A binder at this site has to cover nonpolar side chains that lie close among charged ones. Helices present leucine, isoleucine, valine and phenylalanine beside several glutamates, and the adjoining loops add prolines and more acidic groups. The problem is to shield the greasy surface from water without stranding a charge. The target is a bacterial sterol carrier protein of the SCP-2 family, and the binder is an antibody Fv.

Target sequence: MEAPPLAQIFAEMEKAFQPDAAAGIDAVFQYNISGDSGGDWNITVKDQTCEIKEGQAESPTTTLKVSFEDFVAMLTGEISGMQAWTSGKLKIEGDLMKSQLLERIFVPPDK

Starting design: VH: EVQLVESGGGLVQPGGSLRLSCAASGFTFEDSIMDWVRQAPGKGLEWVADVNIESGEEIYNQRFKGRFTLSVDRSKNTLYLQMNSLRAEDTAVYYCARSEIGKRYLDYWGQGTLVTVSS VL: DIQMTQSPSSLSASVGDRVTITCKASQDLFLYLAWYQQKPGKAPKLLIYSVFFPYTGVPSRFSGSGSGTDFTLTISSLQPEDFATYYCQQYLSKPRTFGQGTKVEIK

A model of the two together, with the target as the first chain:
């Protein structure tokens, strides 16, 4: 039985976590990912660790709303988070400044 | 319509040289990374080299130990592969392929040109 | 170099069968994996990119899954035009490397 695509993707994101870049960060990042392969996932970053869970967090610091396709495109570097945000593909609610940290604390292996 | 047309294949003796061409059309050449990929008869695919057309950065598969050299003529939208010191094991169909910068996967391929190295 | 190992090397199947092809990488690829289809005497064609996404014009019966080092191409209901050789290919790092191919033949 194959795991759902988002579970596989978030497992890879956990491996991409950069503890040193997360110093001083205490935030809950909520992803609401739309589309047939979408879903809700949250990431708690605290004490230079991350915890990734499926579902909706009660009090996220920042919520990121994006389609499944655009989420993967951002992760693989086809588009930047800034490009996705300015074009309307990525919608951010809550702490916008904290959302900018995600690309520094989660770095794919080709970077 | 994207087209990649390879030419310049043929029969050559071991130790010889050959230059392959790949004429490209239907896309912005400068927005591409252009690749050579080869396939020996009845065998799988083997990546040879690529070049970022805009930056000019070339990357080679080390298996070919400097025997193969890329060059580009931007005025003709043409990629070249200079192959020197050819060996029987270099016998293959040589494909030209491209990726869009940032995407990395090879979305268009030519039909290939056959190189036969035999005495 | 990243080694890519496909299973099986060949298989025989009937029209309508569900076919799965696996690909293992010698190291974690993140999401940098593609699948190609090649028919005899023809160039490869891109089927799937970034593990999951069918390329333009690819029928919905083709799907990809996996992460890390283990990836699968699935054809949900094999059609006559699907008898071909299939290759996985990693694009995390250079040299680009391909699996050895899986030939899908009519039973």
């Amino acid at each position: 039985m194959e795991a759902p695509p988002l579970a596989q993707i978030f497992a890879e994101m956990e491996k991409a976590f950069q503890p040193d870049a997360a110093a001083g960060i205490d935030a809950v990042f909520q992803y609401n990912i739309s589309g047939d392969s979408g879903g809700d996932w949250n990431i708690t970053v605290k004490d230079q660790t991350c915890e990734i869970k499926e579902g909706q967090a009660e009090s996220p610091t920042t919520t990121l709303k994006v389609s499944f396709e655009d989420f993967v495109a951002m992760l693989t570097g086809e588009i930047s988070g800034m490009q996705a945000w300015t074009s309307g593909k990525l919608k951010i609610e809550g702490d916008l400044m904290k959302s900018q940290l995600l690309e520094r604390i989660f770095v794919p292996p080709d970077k | 319509e994207v087209q990649l047309v390879e030419s310049g294949g043929g029969l050559v003796q071991p130790g010889g040289s050959l230059r392959l061409s790949c004429a490209a059309s239907g896309f912005t050449f400068e927005d591409s990374i252009m690749d050579w990929v080869r396939q020996a008869p009845g065998k799988g695919l083997e990546w040879v080299a690529d070049v970022n057309i805009e930056s000019g950065e070339e990357i080679y598969n080390q298996r070919f130990k400097g025997r193969f050299t890329l060059s580009v003529d931007r005025s003709k939208n043409t990629l070249y592969l200079q192959m020197n010191s050819l060996r029987a094991e270099d016998t293959a169909v040589y494909y030209c392929a491209r990726s869009e910068i940032g995407k990395r996967y090879l979305d268009y391929w030519g039909q290939g040109t056959l190189v036969t190295v035999s005495s | 170099d990243i080694q890519m190992t496909q299973s099986p090397s060949s298989l025989s199947a009937s029209v309508g069968d569900r076919v799965t092809i696996t690909c293992k990488a010698s190291q974690d690829l993140f999401l940098y994996l593609a699948w190609y289809q090649q028919k005899p005497g023809k160039a490869p064609k891109l089927l799937i990119y970034s593990v999951f996404f069918p390329y333009t014009g690819v029928p919905s019966r083709f799907s990809g899954s996996g992460s890390g080092t283990d990836f699968t191409l699935t054809i949900s209901s094999l059609q006559p035009e699907d008898f071909a050789t299939y290759y996985c290919q990693q694009y995390l790092s250079k040299p680009r490397t391909f699996g050895q191919g899986t030939k899908v033949e009519i039973k």

Every structure and outcome here reflects how a computer model sees the interface, and none comes from a laboratory measurement. Numbering runs sequentially along each chain. Binder residues are labelled VH or VL, and unlabelled residues belong to the target. Each mutant is made from, and compared with, the best design so far, called the incumbent.

At the start, VL supplies most of the interface. Its CDR-L1 lies against L75, T76, P108 and P109, its CDR-L2 meets P5, I9, F68, E69 and V72, and its framework hydrogen-bonds to E2, Q8 and E12. In VH, CDR-H3 reaches E78 and D110.

The first mutant changes VL F to H at position 30 and Y to F at position 49. Predicted affinity decreases sharply. VL F30 rests against E12, L75, P108 and P109, whereas VL Y49 only grazes E78, and the mutant has no reliable modelled placement. A smaller, more polar ring may suit that largely nonpolar patch poorly, although the two substitutions cannot be separated.

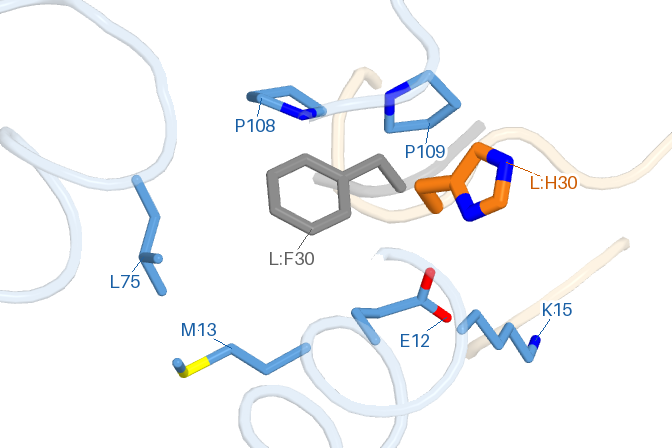
VL F to H at position 30 near E12, L75, P108 and P109, with the old side chain gray, the new one orange and target residues blue. Each close-up shows one of several predicted models, with close polar atoms joined by dashes; only those that persist from model to model count as bonds in the text.

Combining VL L to F at position 31 with Y to D at position 49 gives a mutant far inferior by the score. VL L31 sits against I9, L75 and T76 in the incumbent, but the model cannot settle on a complex for the mutant. The rigid ring might crowd that space, or the aspartate might repel E78.

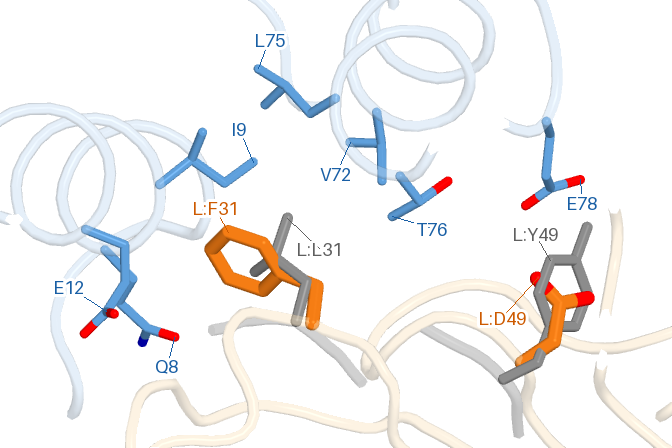
VL L to F at position 31 and Y to D at position 49, with I9, L75, T76 and E78.

With VH G to K at position 102 and VL Y to K at position 32, predicted binding is essentially unchanged. VH K102 only brushes G77 and E78, as the glycine does. VL Y32 hydrogen-bonds to the T76 backbone and to D110; the lysine gives up those bonds but still touches T76 and forms a salt bridge with D110. VL S93 gains contact with K111, while VL F30 loses L75 and VL L31 loses both L75 and T76. Gains and losses may cancel, and the starting design stays.

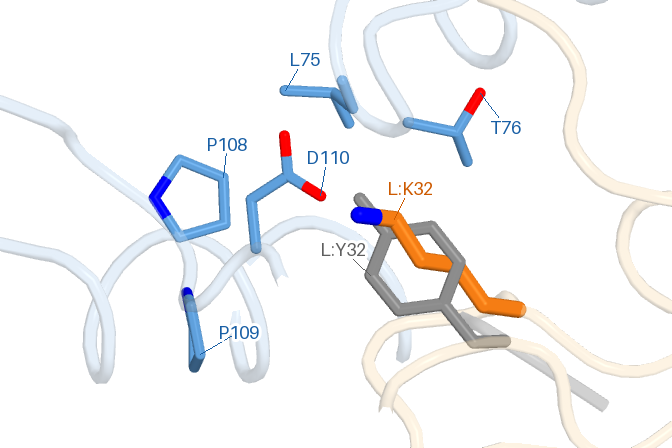
VL Y to K at position 32, with T76, P109 and D110.

Substituting VL D to E at position 28 and Y to A at position 32 is expected to hurt badly, and no dependable pose emerges. Alanine cannot supply the tyrosine's bulk against T76 and D110. VL D28 pairs with K15 but lies near the like charge of E12, so lengthening it could also be costly.

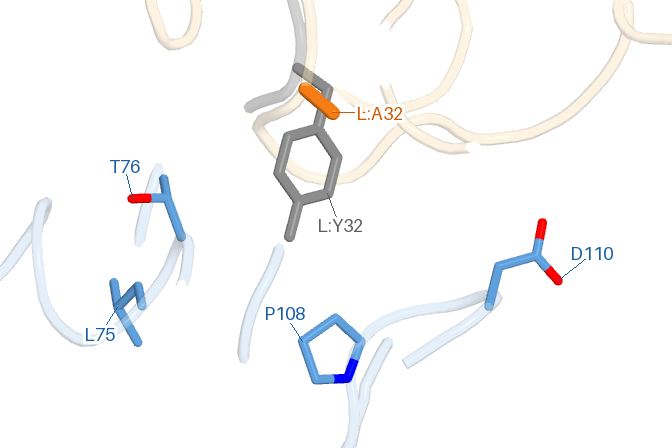
VL Y to A at position 32, with L75, T76 and D110.

For VL F to W at position 53, predicted binding is greatly reduced. The phenylalanine lies on F68, E69 and V72, and the tryptophan keeps F68 and E69 but loses V72. VL L31 also parts from I9, and VH R104 approaches the like-charged K111. The larger ring probably fits this helical surface poorly.

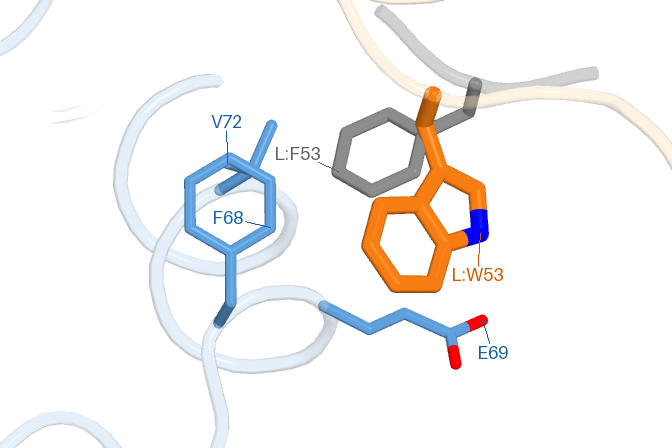
VL F to W at position 53, with F68, E69 and V72.

VL F to L at position 53 is superior by the score and becomes the incumbent. Leucine retains F68, E69 and V72, and VH Y105 gains a hydrogen bond to E78. VL L31 again loses I9, so that loss alone is unlikely to explain the tryptophan result. A compact aliphatic group seems to cover the same surface while letting the Fv sit more comfortably.

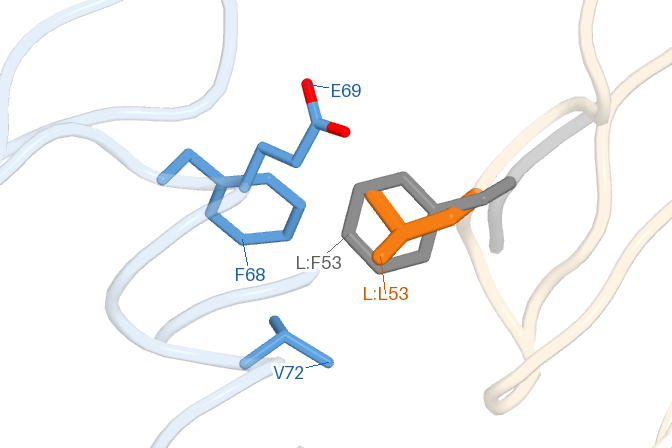
VL F to L at position 53, with F68, E69 and V72.

Changing VL F to W at position 30 leaves predicted affinity about where it is. The indole keeps the phenylalanine's partners, extends to A16 and T76, and hydrogen-bonds to the E12 backbone. VH Y105 leans on E78 and VL Y32 on P109, but VH K103 loses its salt bridge to E78. The extra contact brings no net advantage, and VL F30 stays.

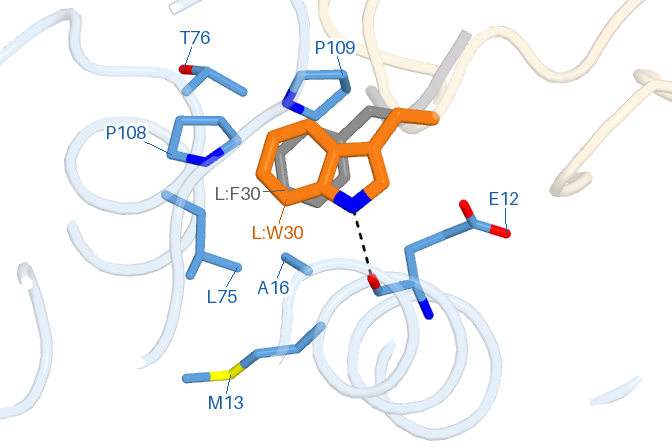
VL F to W at position 30, with E12, A16, L75, T76, P108 and P109.

When VL takes F to E at position 30 and L to F at position 31, predicted affinity decreases steeply. The complex cannot be modelled with confidence. Both original residues cover L75, and a glutamate would bring negative charge to a nonpolar patch beside E12. VL F31 has now appeared in two poor mutants, though never alone.

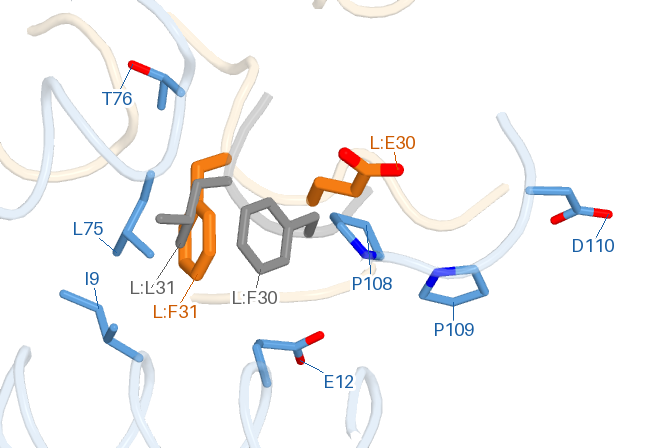
VL F to E at position 30 and L to F at position 31, with E12, L75, T76 and P109.

The pairing of VH G to N at position 102 with VL L to R at position 31 is far inferior by the score. Again the model finds no convincing arrangement. The glycine has little contact to lose, whereas arginine replaces a leucine against L75 and T76. Burying a charge there is a plausible cause, but the asparagine may contribute.

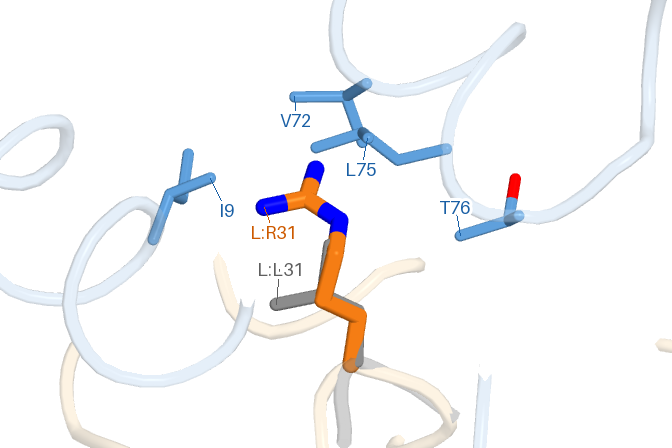
VL L to R at position 31, laid onto the earlier design's pose, with I9, V72, L75 and T76.

Predicted binding is about the same after VL F to Y at position 52. The incumbent's ring contacts P5, Q8, I9 and F68, and tyrosine keeps the nonpolar partners while hydrogen-bonding to Q8. That bond may only repay the cost of taking the hydroxyl out of water. The substitution is not kept.

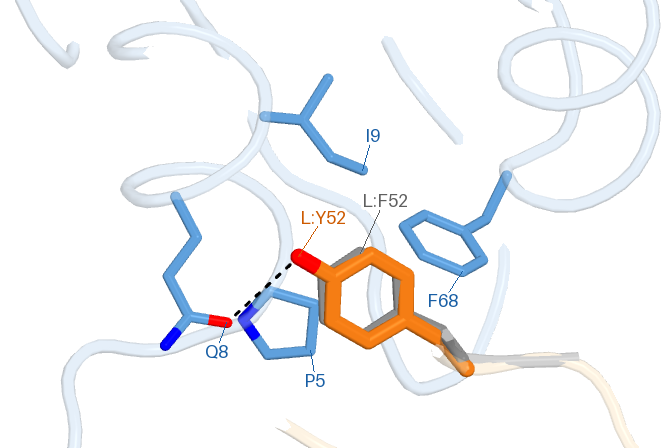
VL F to Y at position 52, with P5, Q8, I9 and F68.

On its own, VH G to K at position 102 increases predicted affinity and is carried forward. Where glycine merely skirts T76, G77 and E78, lysine lies against E78, although VH Y105 loses its hydrogen bond to that residue. A long, positive side chain plausibly suits this acidic edge. Its earlier neutral showing came with VL K32 and VL F53, either of which could have masked a benefit.

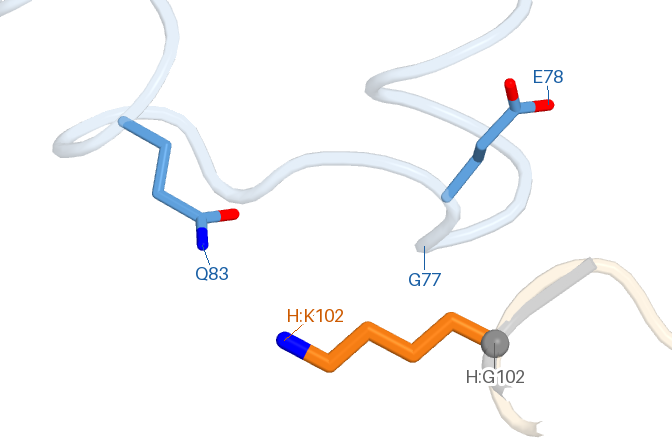
VH G to K at position 102, with G77, E78 and Q83.

VH L to F at position 106 is expected neither to help nor to hurt. Neither side chain makes lasting contact with the target, and the leucine remains.

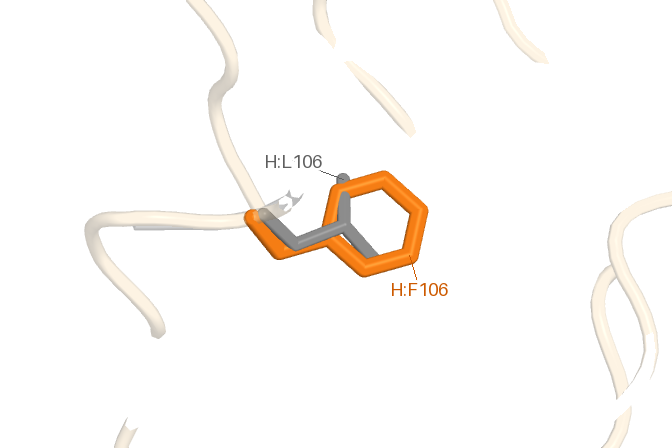
VH L to F at position 106, with no target residue close enough to draw.

A mutant with VH K to S at position 102 and Y to R at position 105 is level with the incumbent by the score. Serine gives up the lysine's hold on E78, while arginine forms a salt bridge that the tyrosine cannot. VH K103 loses its own bridge to E78, suggesting that the loop exchanges one partner for another. Neither substitution is kept.

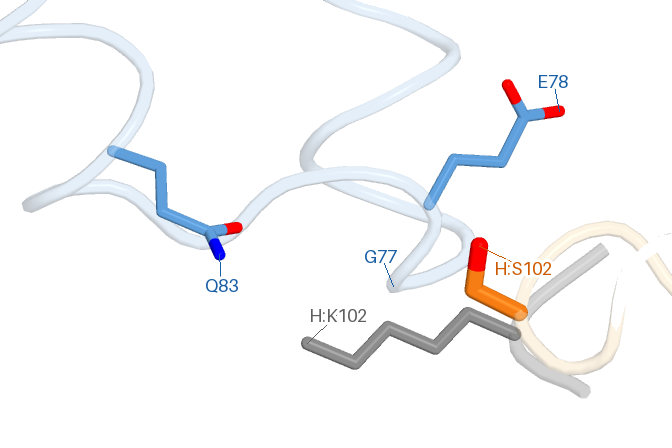
VH K to S at position 102, with G77, E78 and Q83.

With VL L to I at position 31, predicted binding is reduced. Leucine touches L75 and T76, but isoleucine reaches only T76, and VL F30 also loses L75. Since the two side chains are isomers, shape is the likely cause: branching nearer the backbone appears to disturb how the loop covers L75.

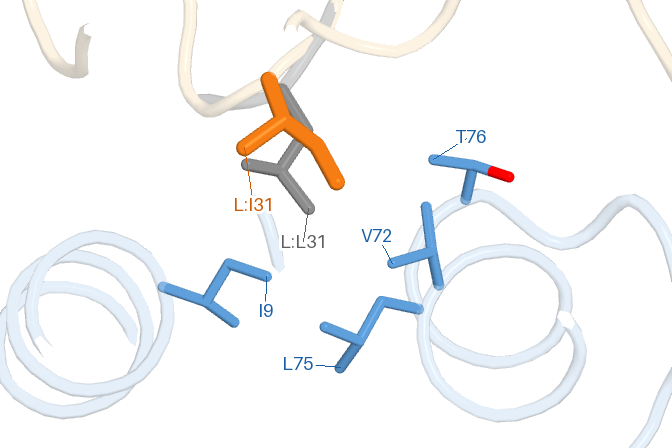
VL L to I at position 31, with V72, L75 and T76.

Predicted affinity shows no real change for VH S to D at position 55. This CDR-H2 position has no persistent target contact with either residue, and the incumbent stands.

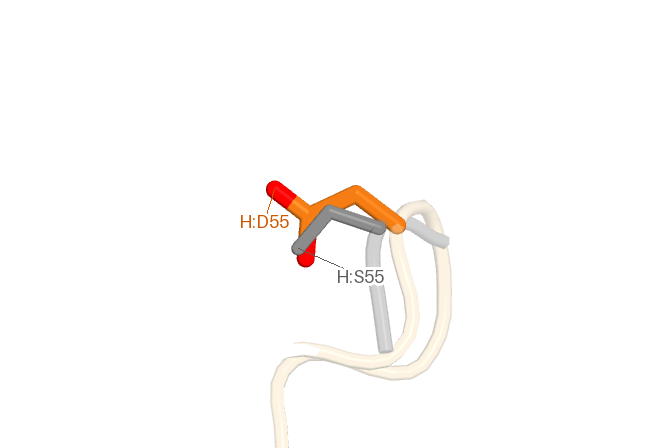
VH S to D at position 55, with no target residue close enough to draw.

The mutant with VL S to L at position 50 is inferior by the score. Serine scarcely reaches V72 and T76, and leucine presses against both. However, VL L31 loses L75 and T76, and VL F52 loses F68. The added bulk seems to prop its neighbors away from the target.

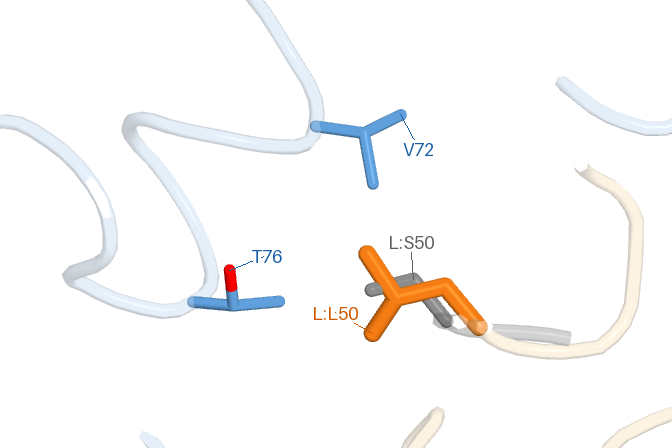
VL S to L at position 50, with V72 and T76.

Together, VL P to L at position 54 and P to V at position 95 are expected to help, and this mutant becomes the incumbent. Neither position touches the target steadily before or after, so contacts do not explain the gain. Removing proline's backbone constraint might let CDR-L2 or CDR-L3 adjust, but neither substitution can be credited alone.

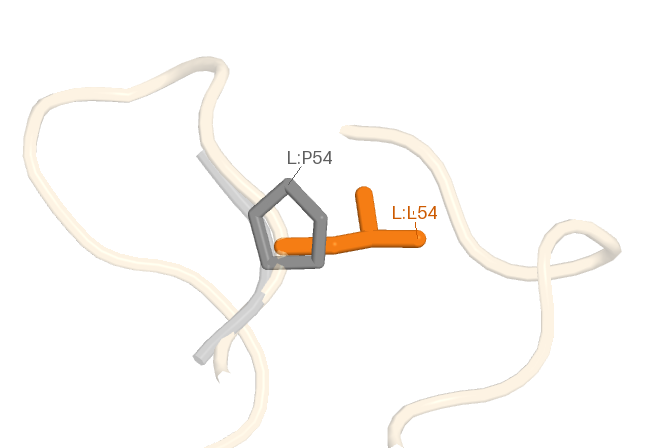
VL P to L at position 54, with no target residue close enough to draw.

Predicted binding is improved by VL Y to F at position 32 together with L to I at position 53, and both are kept. The tyrosine in the incumbent contacts T76 and hydrogen-bonds to its backbone; phenylalanine forgoes the bond and rests on both T76 and D110. Isoleucine keeps leucine's partners, F68, E69 and V72. The hydroxyl appears dispensable, though the gain could come from either position.

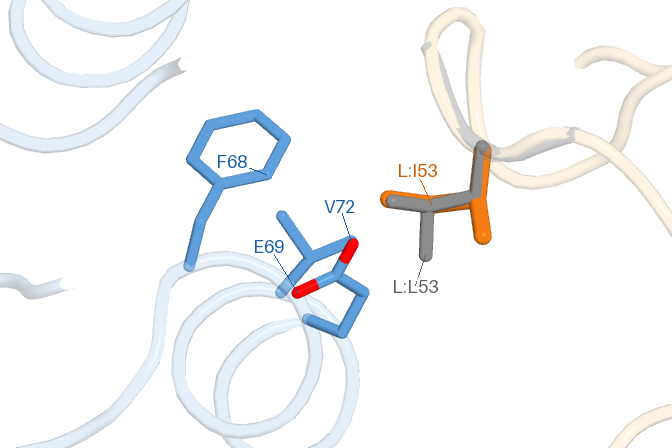
VL L to I at position 53, with F68, E69 and V72.

This last mutant is the best overall, far superior to the start by the score and with a confidently predicted interface. It differs from the start by VH K102 and VL F32, I53, L54 and V95.

Final design: VH: EVQLVESGGGLVQPGGSLRLSCAASGFTFEDSIMDWVRQAPGKGLEWVADVNIESGEEIYNQRFKGRFTLSVDRSKNTLYLQMNSLRAEDTAVYYCARSEIKKRYLDYWGQGTLVTVSS VL: DIQMTQSPSSLSASVGDRVTITCKASQDLFLFLAWYQQKPGKAPKLLIYSVFILYTGVPSRFSGSGSGTDFTLTISSLQPEDFATYYCQQYLSKVRTFGQGTKVEIK

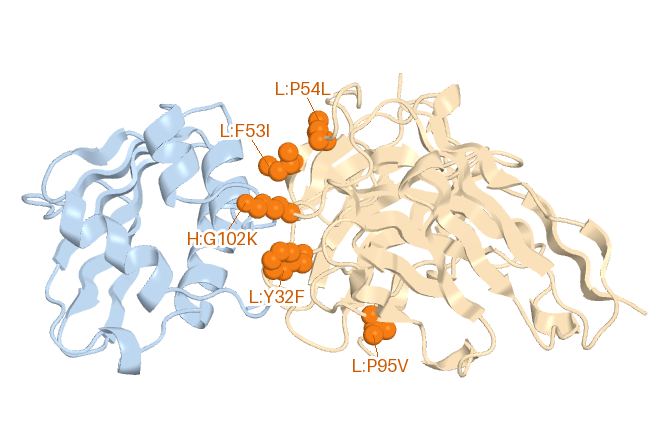
The whole final complex, with the target pale blue, the binder pale orange and the side chains that differ from the start as orange spheres.

For this target, the predictions favor a closely fitted nonpolar surface on VL. Position 30 suits an aromatic ring, F or W, over L75, P108 and P109, and position 31 suits leucine against L75 and T76. Position 32 takes phenylalanine in the best design, covering T76 and D110. Position 52 accepts F or Y against P5, I9 and F68, while position 53 prefers a compact aliphatic side chain over F68, E69 and V72. Around this core, the best design places basic VH residues at 102 and 103 beside E78, and retains the VL D28 salt bridge to K15 and the VL framework hydrogen bonds to E2, Q8 and E12. Replacing the VL prolines at 54 and 95 is favored as a pair.

The predictions disfavor tryptophan at VL 53, leucine at VL 50 and isoleucine at VL 31. Polar or charged residues at VL 30 and 31, phenylalanine at VL 31 and alanine at VL 32 also deserve caution, although that evidence comes only from double mutants. Added contact is a poor guide here: a side chain is expected to serve best when it fits its own patch and leaves its neighbors seated on theirs.